Reshaping a minibinder against a bacterial anti-sigma factor antagonist

The surface this minibinder covered, on a bacterial anti-sigma factor antagonist, ran along one exposed helix, across the end of a second, and onto the loops beside them. It mixed hydrophobic side chains with small polar groups and positive charges. Every structure and binding effect described here was predicted by computer, and none was measured.

The target sequence: MAFQIESVIEDQVARLTLHGELDSLSARVFQTEIEKIANQPIDSLVLDMEELDFMSSAGLRVLIYSKQKIGPKLAIYIVKPQELIVDTLTKTGLQHSVTIVDQYPV

The starting binder, 91 residues long: MDEIERLLRRAREAARELGNPAFGERSDEDIERLARRLRRFARLDPEGFRELLELMAFWRRITRGPELWVVVFALLLSALEEFEEAERRRR

A model of the two together, with the target as the first chain:
């Protein structure tokens, strides 16, 4: 399945639903979407990853970029990530910079 | 020693301190090869490399402790892979 991203912004919460595989090429699509939503105040970035089958380290770069572009205090929630993605976050130490949840709002 | 190589060696030292085998067990030869690949990236895509450096500086500014260096290493490797993949596609 090709990478797809859908976004909805309400009340300074940006919810992005990710489908497919987030690799070096599709990470650019993700980054472009972050740049679009950064034009307004955003407190929380909610990444629904239930349908995301893979995330490379390029995806990790975009997570950090989101804090750089939107603000260092941006709260990042990752909804229903598959185990491989949790493993990637843990291995790189980024699990402490995001909040992994089963649902949003929690 | 150039700044790129210094960053890689600092990141490896931190990974060894934290017991991270993915980054801490890289040999001096691996570090030197990575440094050469990163210098080539900087030369051929200076704008992309500047963006990488800015992201790393941002991360270092908001993060404390040796854990920051594991992420720095991951950022360097991911950006290098993206650059090299883009080169392969243009051929």
């Amino acid at each position: 399945m090709a990478f797809q991203i859908e976004s909805v912004i309400e009340d300074q919460v940006a919810r992005l639903t990710l489908h497919g595989e987030l690799d070096s090429l599709s990470a650019r699509v993700f980054q472009t979407e972050i740049e679009k939503i950064a034009n307004q105040p955003i407190d929380s970035l909610v990444l629904d990853m239930e349908e995301l089958d893979f995330m490379s380290s390029a995806g990790l770069r975009v997570l950090i970029y989101s804090k750089q572009k939107i603000g260092p205090k941006l709260a990042i929630y990752i909804v229903k990530p598959q185990e491989l993605i949790v493993d990637t976050l843990t291995k790189t130490g980024l699990q402490h910079s995001v909040t992994i949840v089963d649902q949003y709002p929690v | 020693m150039d700044e790129i190589e210094r960053l890689l060696r600092r990141a490896r030292e931190a990974a060894r301190e934290l017991g991270n085998p993915a980054f801490g067990e890289r040999s001096d030869e691996d570090i030197e090869r990575l440094a050469r690949r990163l210098r080539r990236f900087a030369r051929l895509d200076p704008e992309g490399f500047r963006e990488l450096l800015e992201l790393m500086a941002f991360w270092r500014r908001i993060t404390r402790g040796p854990e920051l260096w594991v992420v720095v290493f991951a950022l360097l490797l991911s950006a290098l892979e993206e650059f090299e993949e883009a080169e392969r596609r243009r051929r």

The binder's third helix laid Leu55, Phe58 and Trp59 around the target's Ile64, while its fourth ran from the target's Thr92 past Arg61 to Ser24. A script chose the substitutions, applying them each time to the best sequence so far, called the working design. All substitutions were in the binder.

Taken on its own, L55M appeared to strongly disfavor predicted binding. Leu55 had nestled against the target's Ile64, Tyr65 and Gln68, and with methionine there the binder could not be placed reliably. Methionine is also hydrophobic, so the loss may reflect a need for leucine's branched, less flexible shape.

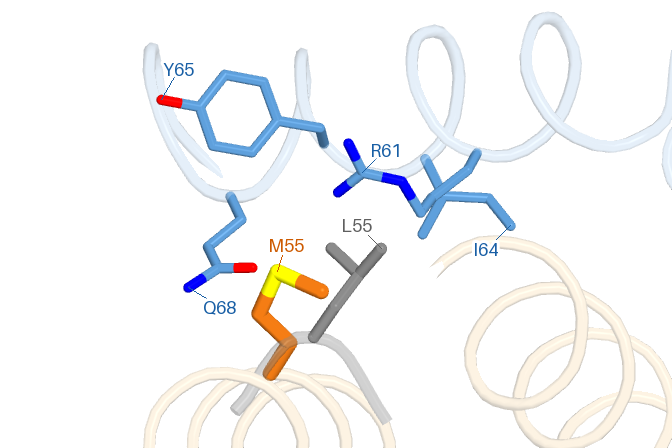
L55M beside target Arg61, Ile64, Tyr65 and Gln68, with the old side chain in gray, the new one in orange and target residues in blue. Here and below, any dashes link polar atoms that lie close in one sampled model; the text goes by what most predictions agree on, which may be fewer bonds.

The F58K variant was predicted to bind the target far worse. The Phe58 ring had rested on the target's Ile64, Lys67, Gln68 and Pro72, and the variant had no dependable binding arrangement. Lysine probably failed to cover that patch while bringing a positive charge close to the target's own Lys67.

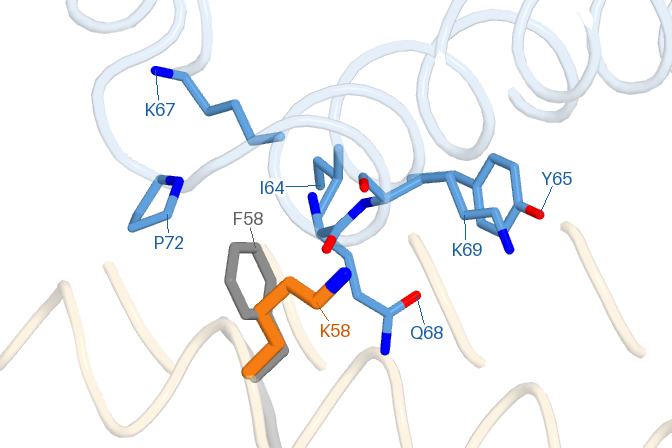
F58K overlaid on the earlier pose, near target Ile64, Lys67, Gln68 and Pro72.

The complex bearing F23Y+E82D was expected to be tighter than that of the working design. In a binder loop, Tyr23 grazed the target's Lys91 and Thr92, where phenylalanine had made no lasting contact. On the fourth helix, the shorter Asp82 kept the salt bridge to target Arg61, gave up the one to Arg28, and hydrogen-bonded to Ser24, which glutamate had only leaned on. Binder Val71 also gained contact with target Gly93. Neither substitution could be credited alone, and both were carried forward.

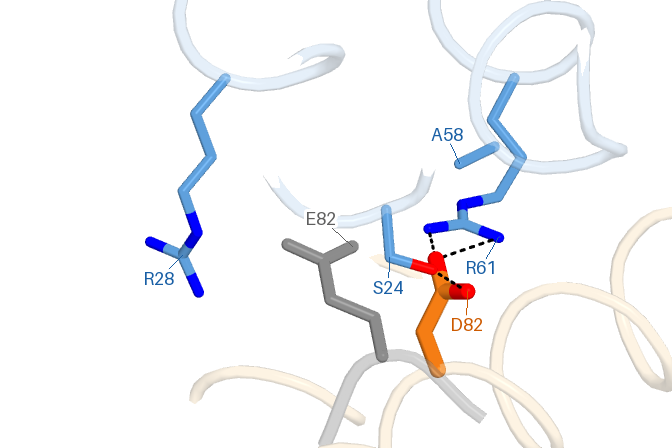
E82D with target Ser24, Arg28, Ala58 and Arg61.

In the computational screen, T63S was predicted to strengthen binding, and it joined the working design. Neither threonine nor serine held a contact with the target from this loop after the third helix. A hydrogen bond appeared elsewhere, between binder Glu81 and target Ser57, but the local contacts did not explain the gain.

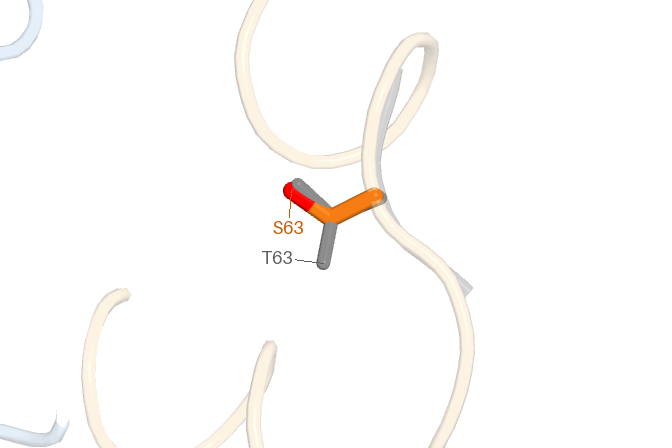
T63S, with no target residue near enough to draw.

The predicted binding outlook for F58H+L75I was strongly negative. Phe58 had covered the patch between the target's Ile64 and Pro72, and binder Leu75 had lain against Arg61 and Ile64. No convincing complex emerged. Histidine is smaller and more polar than phenylalanine, and isoleucine branches closer to the backbone than leucine, so either could have spoiled the fit.

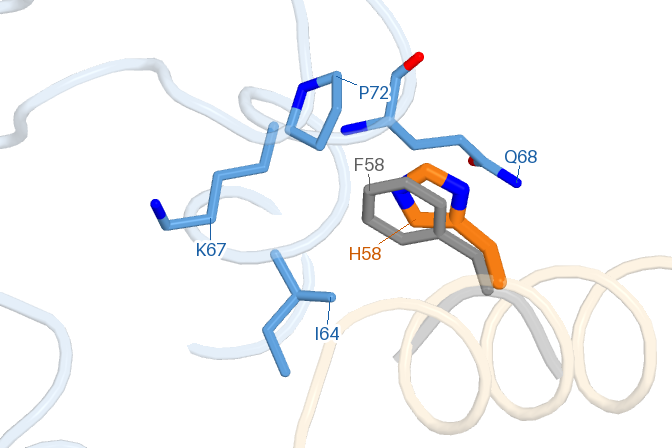
F58H overlaid on the earlier pose, with target Ile64, Lys67, Gln68 and Pro72.

Taken together, E67Q+D82E appeared binding-neutral in the prediction and was not kept. Glu67, early in the binder's fourth helix, had touched and hydrogen-bonded to target His96, which glutamine only brushed. Glu82 regained the salt bridge to target Arg28 and kept Arg61, but lost the Ser24 hydrogen bond. Packing also shifted around binder Leu55 and Val71, and these exchanges may have roughly balanced.

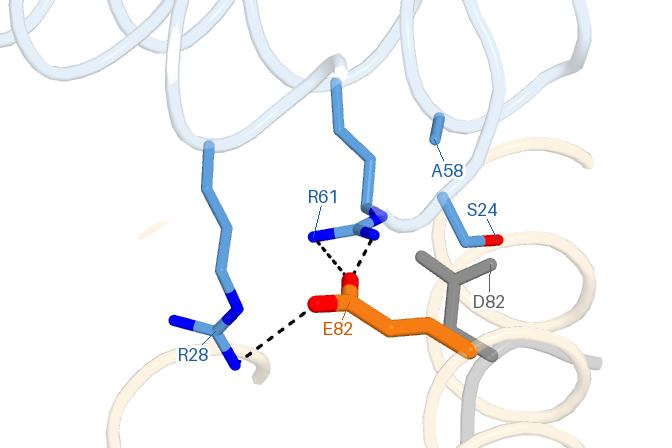
D82E among target Ser24, Arg28, Ala58 and Arg61.

The V71E+S78L variant was computed to bind far worse, with no trustworthy placement on the target. On the fourth helix, Val71 had sat against target Gly93 and Leu94, while Ser78 had fitted beside Ser57 and hydrogen-bonded to Arg61. A charge next to Leu94 could have been costly, as could a bulky leucine in place of the small hydroxyl-bearing serine.

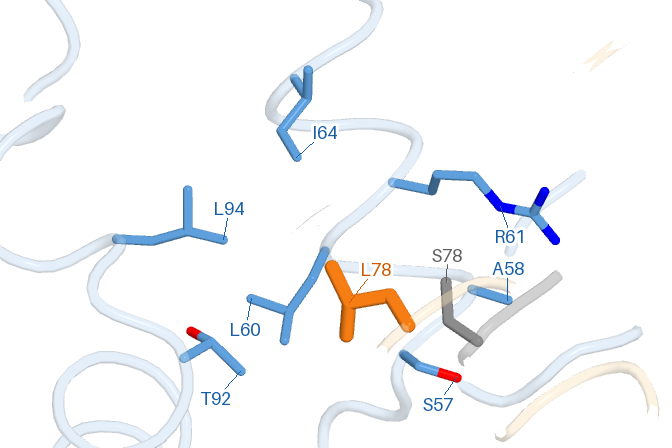
S78L and nearby target residues, including Ser57, Leu60, Arg61 and Ile64.

With E67Q alone, the modelled complex was likely no tighter or looser, and the working design stayed as it was. Glutamine traded the contacts with target His96 for packing against Gly93, and binder Glu81 lost its bond to target Ser57. Neither hydrogen bond seemed essential. The result also suggested that D82E had mattered little in the earlier pair.

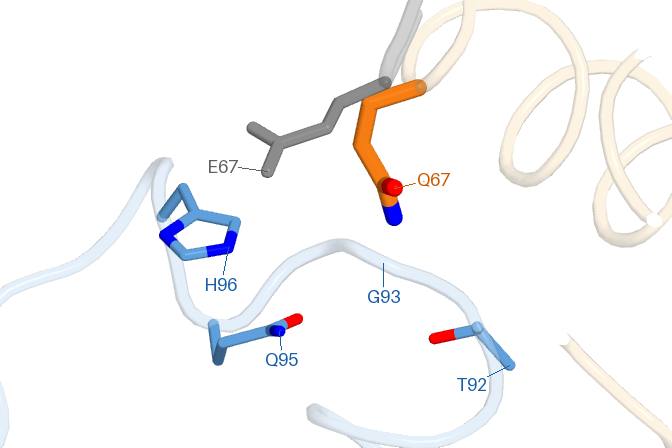
E67Q near target Thr92, Gly93, Gln95 and His96.

L55V+F58D was predicted to weaken binding severely. Both original side chains had pressed on the target's Ile64 and Gln68, and without them the binder's position became uncertain. Valine has less reach than leucine, and aspartate replaces a broad ring with a small charged group, so the pair probably stripped away much of the hydrophobic cover.

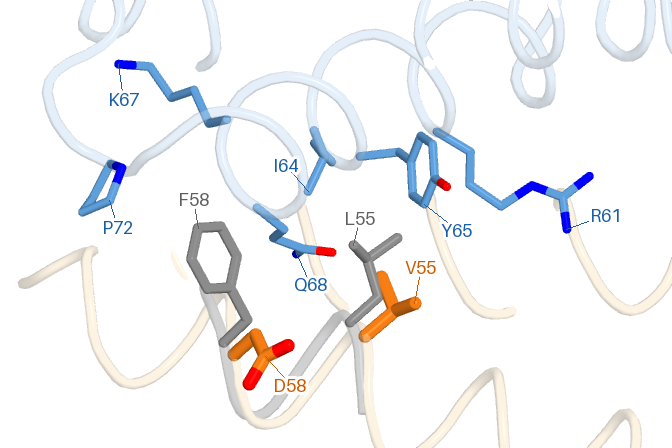
L55V+F58D facing target Arg61, Ile64, Tyr65, Lys67, Gln68 and Pro72.

For W59M+D82M, the computed outlook was very poor, and no clear binding mode remained. Trp59 had spanned the target's Ile64 and Leu94, while Asp82 had bonded to Ser24 and Arg61. Methionine offers neither tryptophan's wide face nor aspartate's charge, and either loss might have been enough.

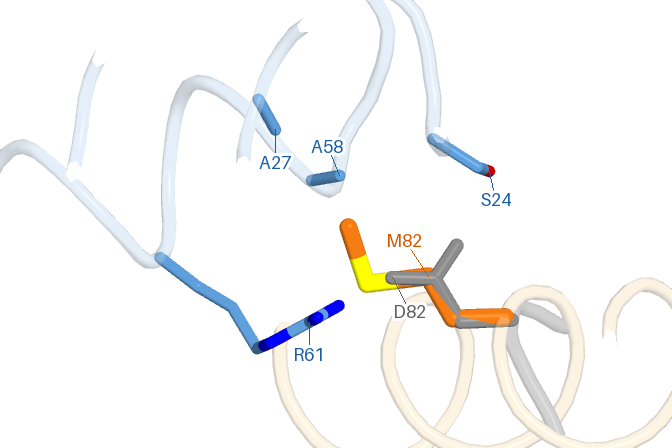
D82M overlaid on the earlier pose, beside target Ser24, Ala27, Ala58 and Arg61.

As a pair, F58L+W59Y appeared to heavily disfavor binding in the model. The two original rings had shared the target's Ile64, with Phe58 extending to Pro72 and Trp59 to Leu94. Although both substitutions were conservative, the variant yielded no reliable complex, suggesting that size and shape mattered at one or both positions.

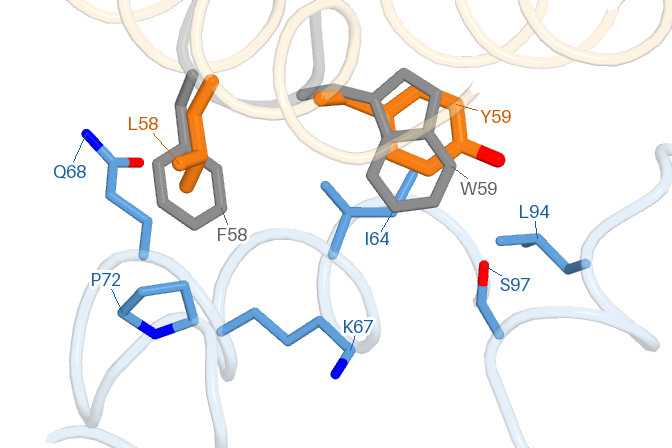
F58L+W59Y with target Ile64, Lys67, Gln68, Pro72, Leu94 and Ser97.

The Y23F+V70E variant was expected to bind far worse. Restoring Phe23 removed the light touch on target Lys91 and Thr92. Val70, on the fourth helix, had packed against Thr92, whereas glutamate only skimmed Thr92 and Gly93. Binder Val71 swapped target Gly93 for Ile64, and the bond from Glu81 to target Ser57 disappeared. Replacing a nonpolar contact with a charge was a plausible cause, though it was not tested separately.

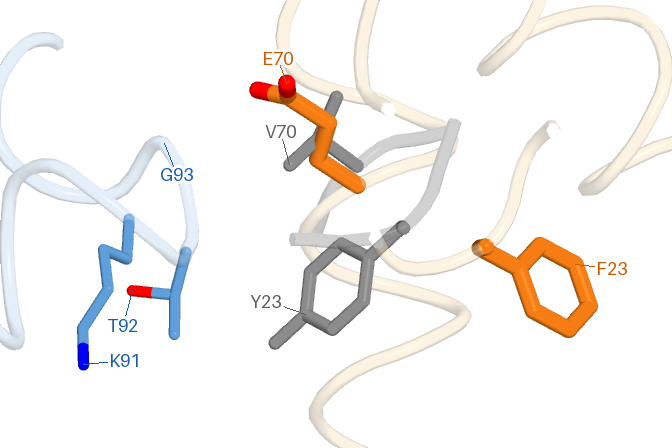
Y23F+V70E around target Lys91, Thr92 and Gly93.

The complex bearing F58D+I62F was predicted to be much looser, and its geometry could not be trusted. Ile62, at the end of the binder's third helix, had joined Phe58 against target Pro72. A larger ring at position 62 might have crowded that spot, but the design also lacked Phe58, whose replacement had so far always accompanied a large decline.

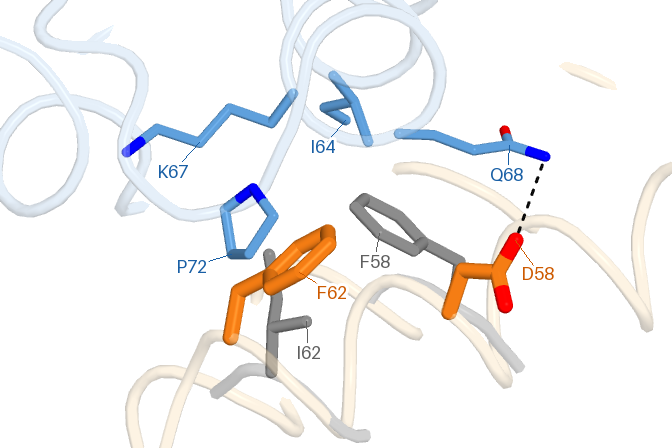
F58D+I62F beside target Ile64, Lys67, Gln68 and Pro72.

The screen predicted that L55A+A79F would greatly weaken binding, and it found no well-defined complex. Alanine could hardly fill the space Leu55 had occupied against target Ile64, Tyr65 and Gln68. On the fourth helix, Ala79 had sat directly against target Arg61, where a phenyl ring may not have had room.

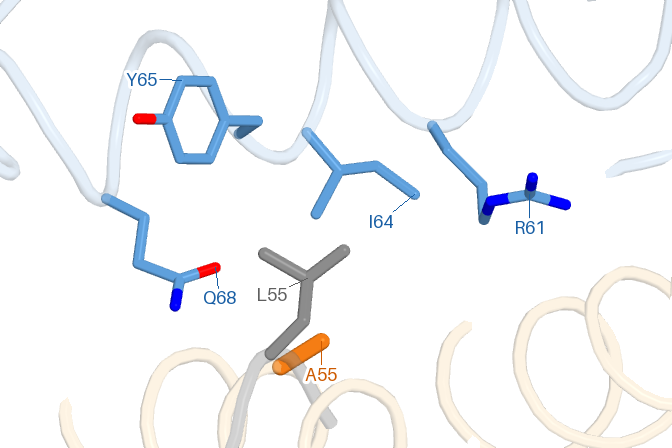
L55A with target Arg61, Ile64, Tyr65 and Gln68.

The predicted binding outlook for V71T+L75M was positive, and both substitutions entered the working design. Threonine resembles valine in shape but carries a hydroxyl. Thr71 kept the contact with target Leu94 and added hydrogen bonds to the backbone of Thr92 and Gly93, plus a backbone-to-backbone bond with Thr92. Met75 lay against target Arg61 and Ile64, as leucine had. Elsewhere, binder Leu55 reached Arg61 and Glu85 bonded to Ser24, while Ser78 stopped packing against Arg61 and Glu81 lost its Ser57 bond. The new backbone bonds offered an attractive explanation, but the two substitutions were never separated.

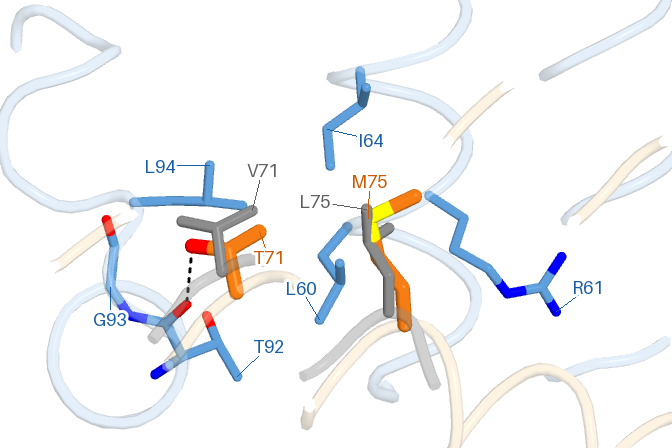
V71T+L75M among target Leu60, Arg61, Ile64, Thr92, Gly93 and Leu94.

On its own, A74G appeared to disfavor modelled binding. Ala74 had rested against target Thr92, while glycine made only a faint contact with Leu60. Losing the methyl group probably left a gap, and glycine's flexibility may also have unsettled the fourth helix.

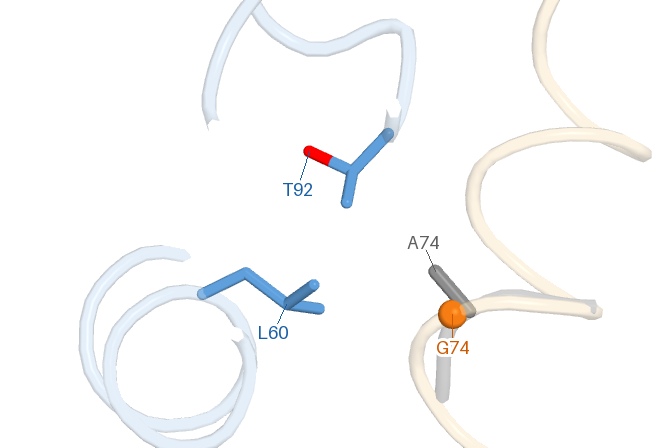
A74G near target Leu60 and Thr92.

The I62Y+V70S variant was predicted to bind worse. Tyr62 still met target Pro72, but Ser70 only grazed Lys91, Thr92 and Gly93 in place of valine's packing against Thr92. Binder Trp59 gained target Ser97, and Glu85 lost its bond to Ser24. Thinner contact at position 70 would fit both this result and the earlier one with V70E, although tyrosine may have contributed.

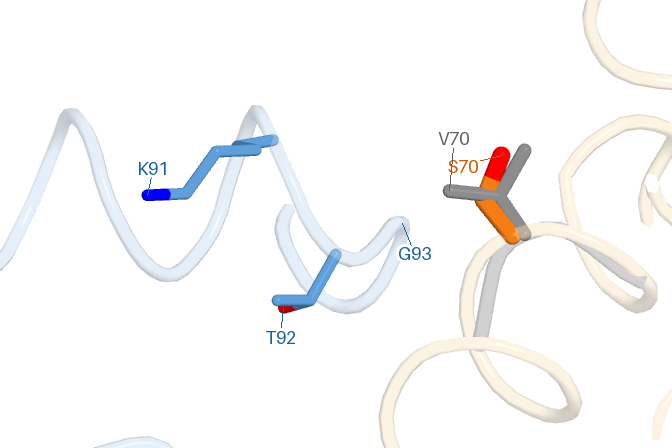
V70S beside target Lys91, Thr92 and Gly93.

The computed complex bearing S78A was likely looser than that of the working design. Alanine touched target Ser57 and Arg61 but lost serine's hydrogen bond to Arg61, and binder Leu55 and Met75 also lost contact with that arginine. The hydroxyl may have helped hold Arg61 where other side chains could pack against it.

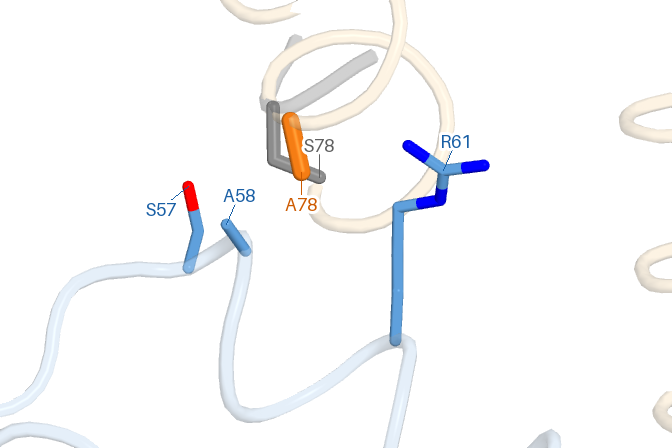
S78A with target Ser57, Ala58 and Arg61.

The best design overall carried F23Y+T63S+V71T+L75M+E82D and was predicted to bind far better than the starting binder, with a confidently modelled interface.

Its sequence: MDEIERLLRRAREAARELGNPAYGERSDEDIERLARRLRRFARLDPEGFRELLELMAFWRRISRGPELWVTVFAMLLSALEDFEEAERRRR

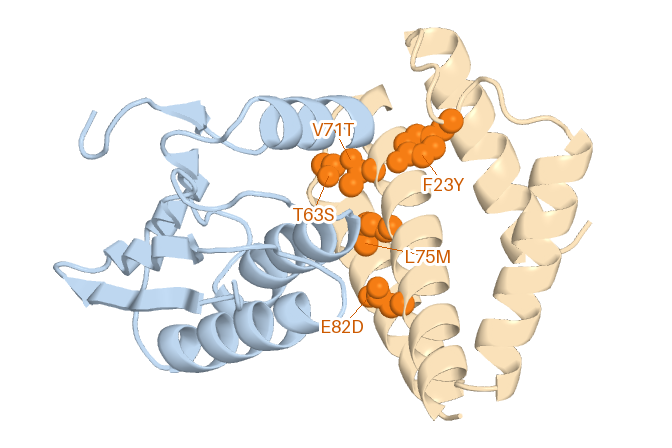
The whole final complex, with the target in pale blue, the binder in pale orange and side chains that differ from the start as orange spheres.

Against this target, the predictions favored a closely fitted hydrophobic cluster around Ile64, supplied by binder Leu55, Phe58 and Trp59, with Ile62 against target Pro72. Every design that altered any of the first three fared far worse, even with conservative replacements, although only positions 55 and 58 were changed alone.

Near the target's Thr92, Gly93 and Leu94, they favored compact binder side chains: valine at 70, alanine at 74, and a threonine at 71 that could bond to the target backbone, accompanied by methionine at 75. Around target Arg61 and Ser24, they favored a small hydroxyl at 78, alanine at 79 and an acid at 82, where aspartate and glutamate seemed comparable. Serine at 63 helped without lasting target contact, tyrosine at 23 came as part of a favorable pair, and position 67 tolerated losing its charge.

The changes to avoid, on these predictions, were reshaping or charging the hydrophobic cluster, removing the methyl group at 74 and removing the hydroxyl at 78. Paired substitutions also cautioned, less directly, against charges at 70 or 71, bulk at 78 or 79, and giving up the acid at 82.